Engineer: The target is a DUF3263 domain-containing protein from Rhodococcus: MTGNTENVNRMMTFALHWFPHRGGPAAEIVAVLGMDTGEFFRCLNAQLHPNPPTPLRPEIVQKMKAVARRRLWLAG

The starting binder is an antibody Fv: VH: QVQLVQSGAEVKKPGASVKVSCKASGYTFTDYDMNWVRQAPGQGLEWMGEITHEFGIIYYDEKFQGRVTMTRDTSISTAYMELSRLRSDDTAVYYCARGSSKGGDGLDYWGQGTTVTVSS VL: DIQMTQSPSFLSASVGDRVTITCRASQSIESVLAWYQQKPEKAPKRLIYKASTLASGVPSRFSGSGSGTEFTLTISSLQPEDFATYYCQQLLSNPLTFGQGTKLEIK

The predicted pose of the binder on its target:
Amino acid sequence: MTGNTENVNRMMTFALHWFPHRGGPAAEIVAVLGMDTGEFFRCLNAQLHPNPPTPLRPEIVQKMKAVARRRLWLAG
Amino acid sequence: QVQLVQSGAEVKKPGASVKVSCKASGYTFTDYDMNWVRQAPGQGLEWMGEITHEFGIIYYDEKFQGRVTMTRDTSISTAYMELSRLRSDDTAVYYCARGSSKGGDGLDYWGQGTTVTVSS
Amino acid sequence: DIQMTQSPSFLSASVGDRVTITCRASQSIESVLAWYQQKPEKAPKRLIYKASTLASGVPSRFSGSGSGTEFTLTISSLQPEDFATYYCQQLLSNPLTFGQGTKLEIK
Repeated sequence: MTGNTENVNRMMTFALHWFPHRGGPAAEIVAVLGMDTGEFFRCLNAQLHPNPPTPLRPEIVQKMKAVARRRLWLAG
Repeated sequence: QVQLVQSGAEVKKPGASVKVSCKASGYTFTDYDMNWVRQAPGQGLEWMGEITHEFGIIYYDEKFQGRVTMTRDTSISTAYMELSRLRSDDTAVYYCARGSSKGGDGLDYWGQGTTVTVSS
Repeated sequence: DIQMTQSPSFLSASVGDRVTITCRASQSIESVLAWYQQKPEKAPKRLIYKASTLASGVPSRFSGSGSGTEFTLTISSLQPEDFATYYCQQLLSNPLTFGQGTKLEIK
């Protein structure tokens, strides 16, 4: 699971940087993570529920969940 | 019928603050985002920020960083925008405008606007 | 910031004409764009959202199209009440920028 942990860390680092900017541009998601928008926000939502893989303040988790839901709606 | 009624016109001196209220009726206040948009005389529309209905996430345009505060009181269905350290170029009509429940659908109902004049 | 550039800035046309207004984004906004009409001394009114969806109560002569970086608002048969300024707005990325506006005068 080391490779899975490193991929999760990259996803979470990206999300922490971009959630104040509505989750980040699709081009950045592809360039940095190799994922399209729908794929990324579905995976992020799964990592945040029921709890994030790393300790995060509850306020940040709630905001990240809200961003993911809205981006999935827009992609949809 | 959805209605957004804003507080009355304000005249302020540079350096002061202004707080504009926006009372909503005709819908479930907590199901829709609230946005603030301003328009300087003879100029276009300028988005200032929003409060999302889920978890009250606040987004501001960075040009107002440290000067704008957006709040709401859900018990009286009212949103507020406060702009501090006013300058003459803050003279504008300030609108509240309702966003969609899921975002991305634009601003479907607008308040009547509040004229704020900043003069020395 | 995503810049939204409208063209033309000013347009004069006759009743019955087909009018097209263009909005260009400095980077892709997918289809997350709204169009507004504003008459003098009035609040804006939403016409179109998600690039092409007509808002409730808006006459069918208004239509929107486009995705990515280039979008159009079309009025198929211009009416006297369509005298106004038109704005686009992107709603994908902070700040949720408006175009500079297109003033439409009717001859």

How does it sit?

Analyst: Every structure and outcome here is computed rather than measured. Numbering runs sequentially along each chain. Heavy Asp33, Glu50 and Glu54 form salt bridges with target Arg70, Arg22 and Arg69, respectively. Heavy Tyr59, light Asn94 and light Leu96 also gather around target Arg22. Along a target helix, heavy Phe55 meets Gln62 and Ala66, heavy Ile57 meets Lys63, heavy Lys102 meets Trp73, and light Val32 meets Leu74.

Engineer: What does heavy G56N, in CDR-H2, do?

Analyst: It ranks better than the start and becomes the incumbent, the design to beat. Neither glycine nor asparagine keeps a lasting contact with the target, so the contacts leave the gain unexplained.

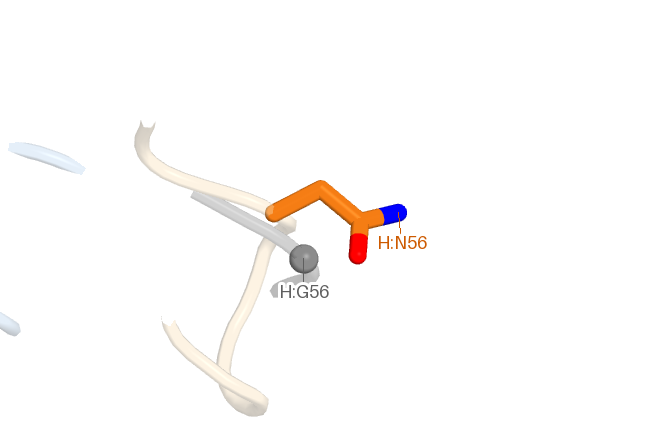
Heavy G56N is shown with the old side chain gray and the new one orange; target residues, blue in close-ups, are too distant to appear here. In every panel, a dashed line is a polar contact in that particular model; the text counts only contacts that most of the models share.

Engineer: And heavy Y59R, in the same loop?

Analyst: That candidate ranks far worse. Tyrosine lies against target Pro20, His21 and Arg22, while with arginine the complex cannot be modelled reliably. A positive charge beside target Arg22 may be repelled, though no structure confirms it.

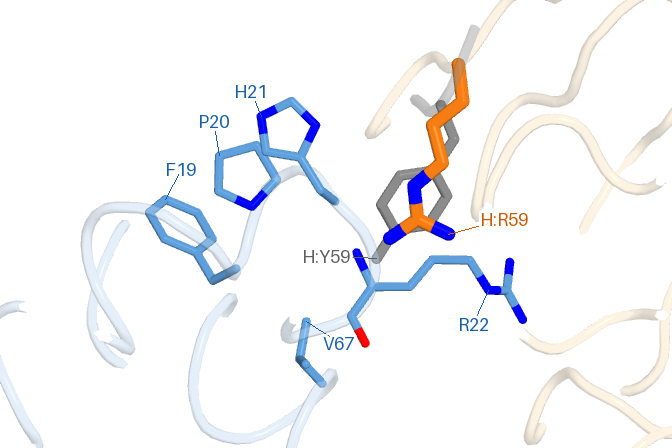
Heavy Y59R is shown with target Pro20, His21 and Arg22.

Engineer: How does heavy F55W, also in CDR-H2, fare?

Analyst: It is predicted to be neutral, so the incumbent stays. Phenylalanine touches target Gln62 and Ala66, whereas tryptophan keeps only Gln62. The larger ring appears to offer nothing extra.

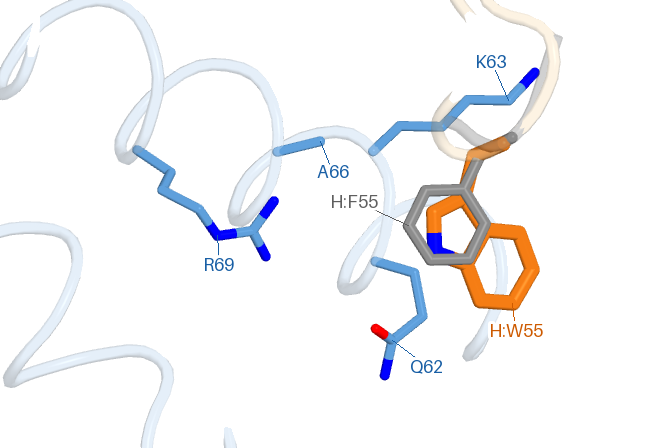
Heavy F55W appears beside target Gln62, Lys63 and Ala66.

Engineer: What about heavy D33A, in CDR-H1?

Analyst: This replacement is expected to reduce affinity sharply. Aspartate pairs with target Arg70, and alanine has no charge to do so. No dependable binding arrangement emerges, which suggests that the salt bridge is an anchor.

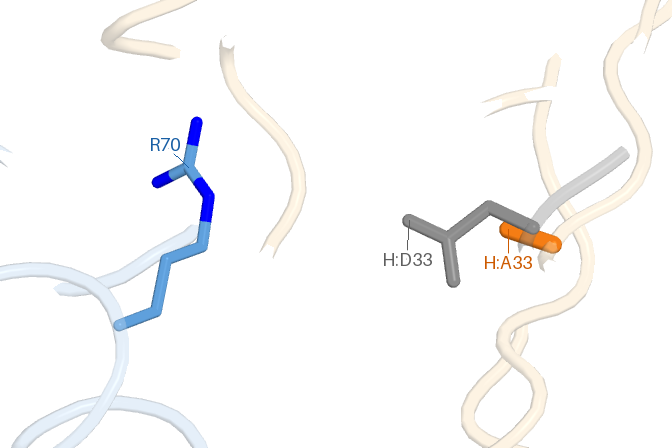
Heavy D33A is shown with target Arg70.

Engineer: What happens with heavy F55Q?

Analyst: It ranks about level with the incumbent and is not kept. Glutamine retains the contact with target Gln62 and trades Ala66 for Lys63, while heavy His53 gains a hydrogen bond to target Arg70. An aromatic ring seems unnecessary here.

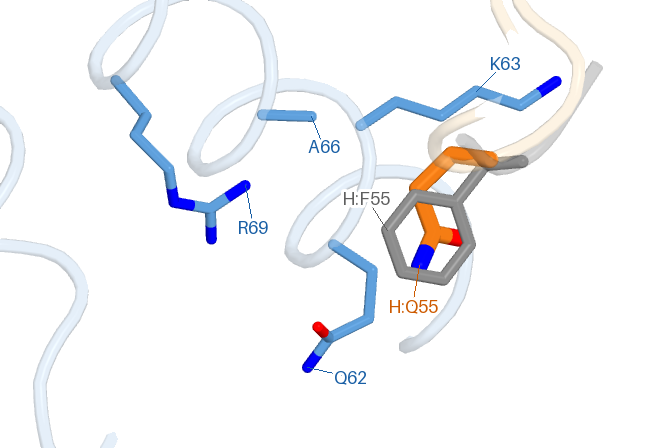
Heavy F55Q appears with target Gln62, Lys63 and Ala66.

Engineer: And light N94D, in CDR-L3?

Analyst: Affinity is expected to stay about the same, so asparagine remains. Its hydrogen bond to target Arg22 becomes a salt bridge with aspartate, and light Glu30 gains a hydrogen bond to target Thr37. The cost of stripping water from a charged group may offset the added attraction.

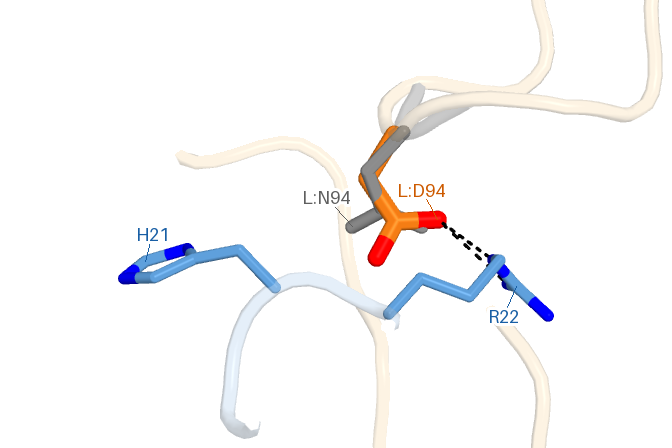
Light N94D is shown beside target His21 and Arg22.

Engineer: What does heavy G103F do in CDR-H3?

Analyst: It is predicted to be strongly deleterious. Glycine only grazes target Arg70, Trp73 and Leu74, and the phenylalanine candidate has no trustworthy placement. The loop may need glycine's small size or backbone freedom at this point.

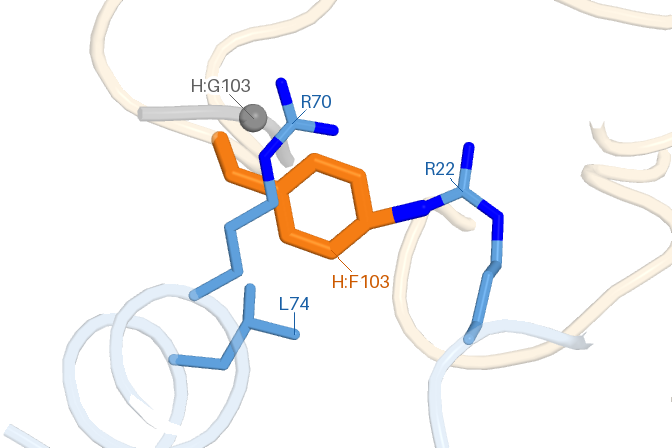
Heavy G103F appears among target Arg22, Arg70 and Leu74.

Engineer: And next door, heavy G104W?

Analyst: This one is predicted to boost binding and becomes the incumbent. Where glycine just brushes target Leu74, tryptophan rests against Arg22, Arg70, Arg71, Trp73 and Leu74, and hydrogen-bonds to the Arg70 backbone. Its broad ring plausibly suits both arginine and hydrophobic neighbours. Heavy Tyr59 loses touch with target Arg22, but the backbones of heavy Gly103 and light Leu91 gain hydrogen bonds to that arginine, and light Ser93 gains one to the target His21 backbone.

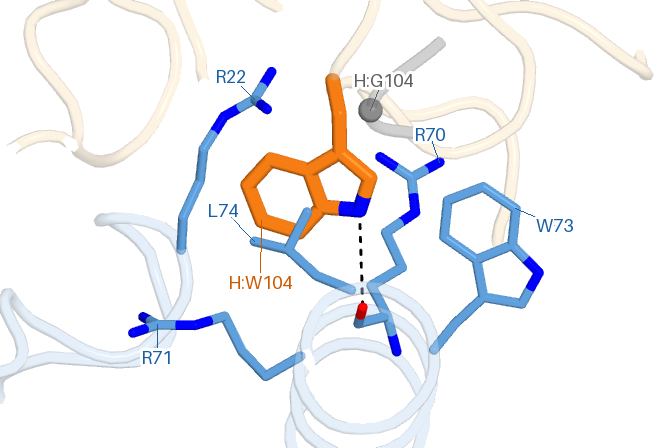
Heavy G104W is shown with target Arg22, Arg70, Arg71, Trp73 and Leu74.

Engineer: How does heavy W104K compare?

Analyst: It ranks far worse, so tryptophan stays. The ring that supplies the packing and the bond to the target Arg70 backbone is gone, and no convincing complex is predicted. Lysine also brings positive charge toward the target's arginines, probably compounding the loss.

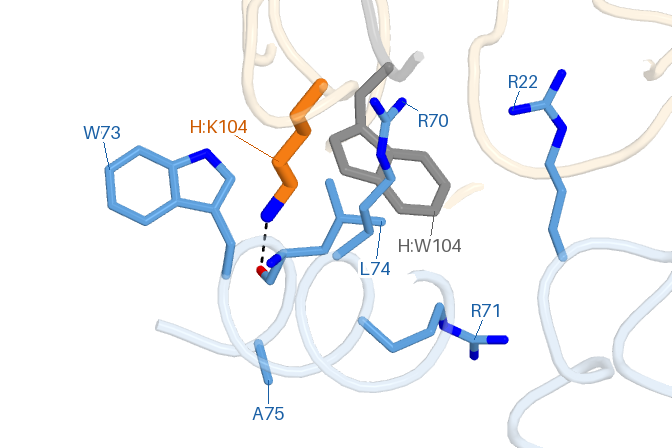
Heavy W104K appears with target Arg22, Arg70, Arg71, Trp73 and Leu74.

Engineer: Back in CDR-H2, what about heavy F55V?

Analyst: It is expected to enhance affinity and is carried forward. Valine keeps phenylalanine's contacts with target Gln62 and Ala66 and adds Lys63, a set that neither tryptophan nor glutamine covers in the earlier candidates. A compact, branched side chain may fit this helix more closely. Light Gln27 also gains contact with target Pro25.

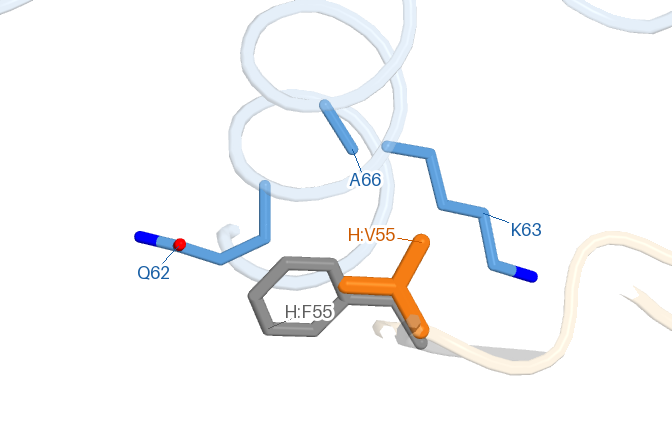
Heavy F55V is shown beside target Gln62, Lys63 and Ala66.

Engineer: What is the effect of heavy D33G?

Analyst: It is predicted to diminish binding greatly. The salt bridge to target Arg70 disappears, and glycine makes no stable contact in its place. The backbones of heavy Ser101 and Lys102 also lose their hydrogen bonds to that arginine, and heavy Tyr59 parts from target His21. Aspartate may hold the arginine where CDR-H3 can reach it.

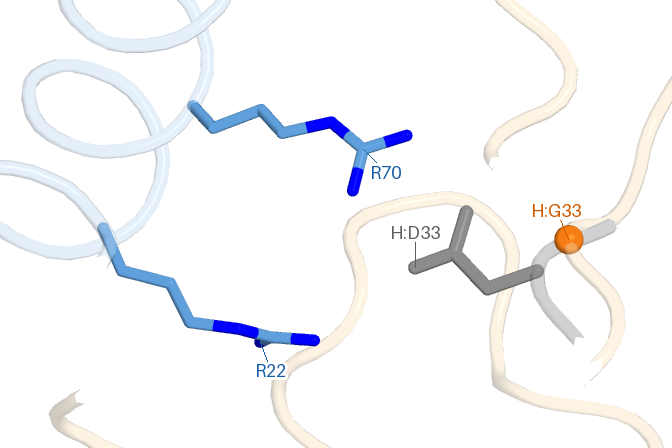
Heavy D33G appears with target Arg22 and Arg70.

Engineer: And heavy I57L, in CDR-H2?

Analyst: The candidate ranks about the same, leaving the incumbent in place. Isoleucine touches target Lys63, and leucine reaches Phe19 and Pro20 as well. Touching more residues does not necessarily improve a design.

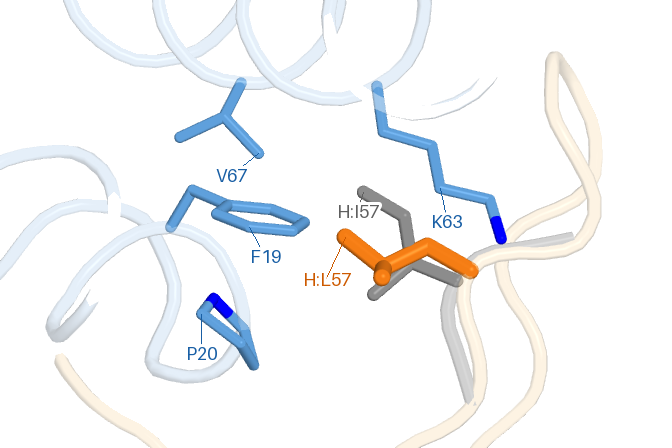
Heavy I57L is shown with target Phe19, Pro20 and Lys63.

Engineer: How does heavy Y59G do?

Analyst: It is predicted to be neutral and is not adopted. Tyrosine now rests on target Pro20 and His21, while glycine scarcely reaches Pro20. Light Glu30 loses a salt bridge to target Arg71, and the light Asn94 backbone loses a hydrogen bond to target His21. The ring seems dispensable, which points to arginine itself as the problem in heavy Y59R, although the incumbent differs between the two comparisons.

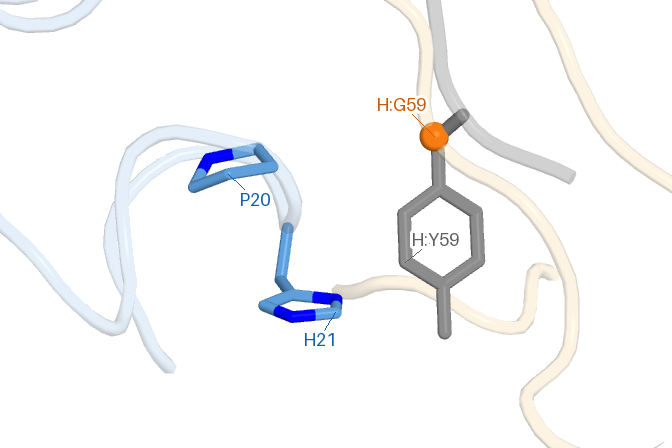
Heavy Y59G appears beside target Pro20 and His21.

Engineer: What about heavy G103E?

Analyst: It ranks far worse. In place of glycine's backbone hydrogen bond to target Arg22, glutamate forms salt bridges with Arg22 and Arg70. However, heavy Ser101 and Lys102 lose their backbone bonds to target Arg70, and heavy Trp104 leaves target Trp73. Taken with phenylalanine, this suggests that a sizeable side chain disturbs the loop even when its charge is complementary.

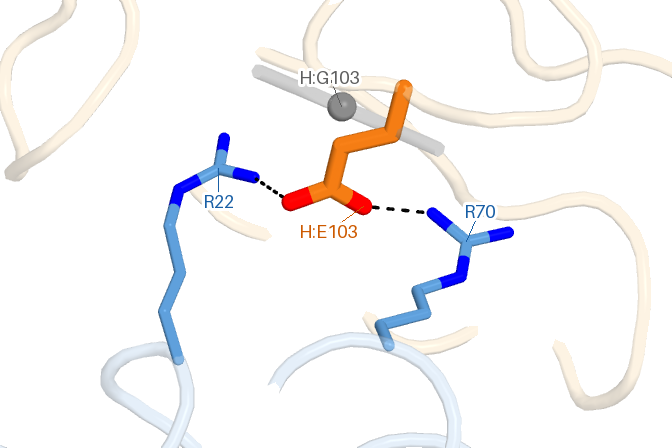
Heavy G103E is shown with target Arg22 and Arg70.

Engineer: And light N94T?

Analyst: Expected affinity is essentially unchanged, and so the incumbent stands. Threonine keeps asparagine's backbone-mediated hydrogen bonds with target Pro20 and His21 and still lies against Arg22, but swaps a hydrogen bond to Arg22 for one to His21. Heavy Asp33 gains a salt bridge to target Arg22. These exchanges apparently balance out.

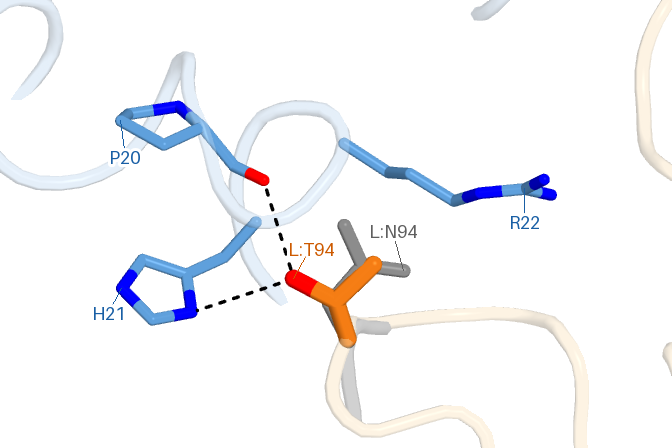
Light N94T appears with target Pro20, His21 and Arg22.

Engineer: What does heavy W104G do?

Analyst: The reversal is predicted to be severely deleterious. Tryptophan's broad contact shrinks to a faint touch on target Leu74. Heavy Lys102 and Gly103 lose their backbone bonds to target Arg70 and Arg22, respectively, and light Gln27 leaves target Pro25. Heavy Tyr59 regains target Arg22 without making up the difference. The ring probably supports the surrounding loop too.

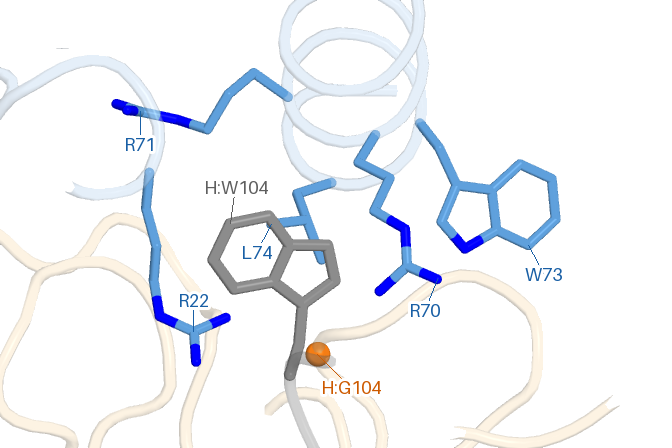
Heavy W104G is shown among target Arg22, Arg70, Arg71, Trp73 and Leu74.

Engineer: Which design is best overall?

Analyst: The one carrying heavy F55V, G56N and G104W. It ranks far better than the start, and its interface is predicted with confidence. Its sequence is: VH: QVQLVQSGAEVKKPGASVKVSCKASGYTFTDYDMNWVRQAPGQGLEWMGEITHEVNIIYYDEKFQGRVTMTRDTSISTAYMELSRLRSDDTAVYYCARGSSKGWDGLDYWGQGTTVTVSS VL: DIQMTQSPSFLSASVGDRVTITCRASQSIESVLAWYQQKPEKAPKRLIYKASTLASGVPSRFSGSGSGTEFTLTISSLQPEDFATYYCQQLLSNPLTFGQGTKLEIK

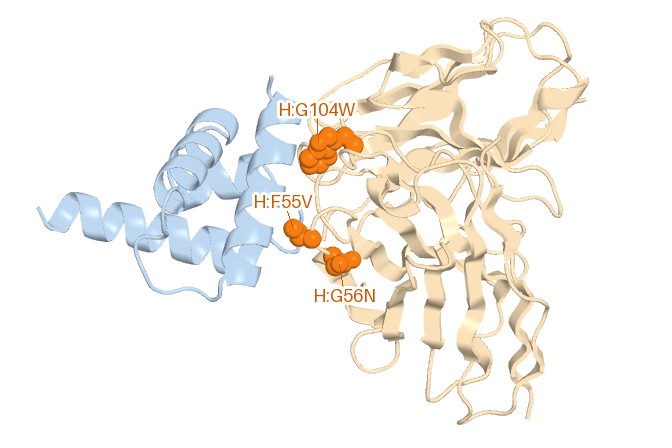
The whole final complex shows the target in pale blue and the binder in pale orange, with side chains that differ from the start as orange spheres.

Engineer: So what does this target want from a binder?

Analyst: The predictions favor an interface built around target Arg22 and Arg70. Tryptophan at heavy 104 spans both and reaches target Trp73 and Leu74. Aspartate at heavy 33 pairs with target Arg70, and glycine at heavy 103 appears to let the CDR-H3 backbone bond to both arginines. Heavy Glu50 and Glu54 add salt bridges, though no replacement tests their worth.

Compact, hydrophobic valine is favored at heavy 55, and asparagine over glycine at heavy 56, for no evident reason. There is latitude elsewhere: heavy 57 accepts leucine, heavy 59 accepts glycine, and light 94 accepts asparagine, aspartate or threonine.

The predictions argue against positive charge at heavy 59 or 104, removing the acid at heavy 33 or the ring at heavy 104, and adding bulk at heavy 103, even when it brings new salt bridges.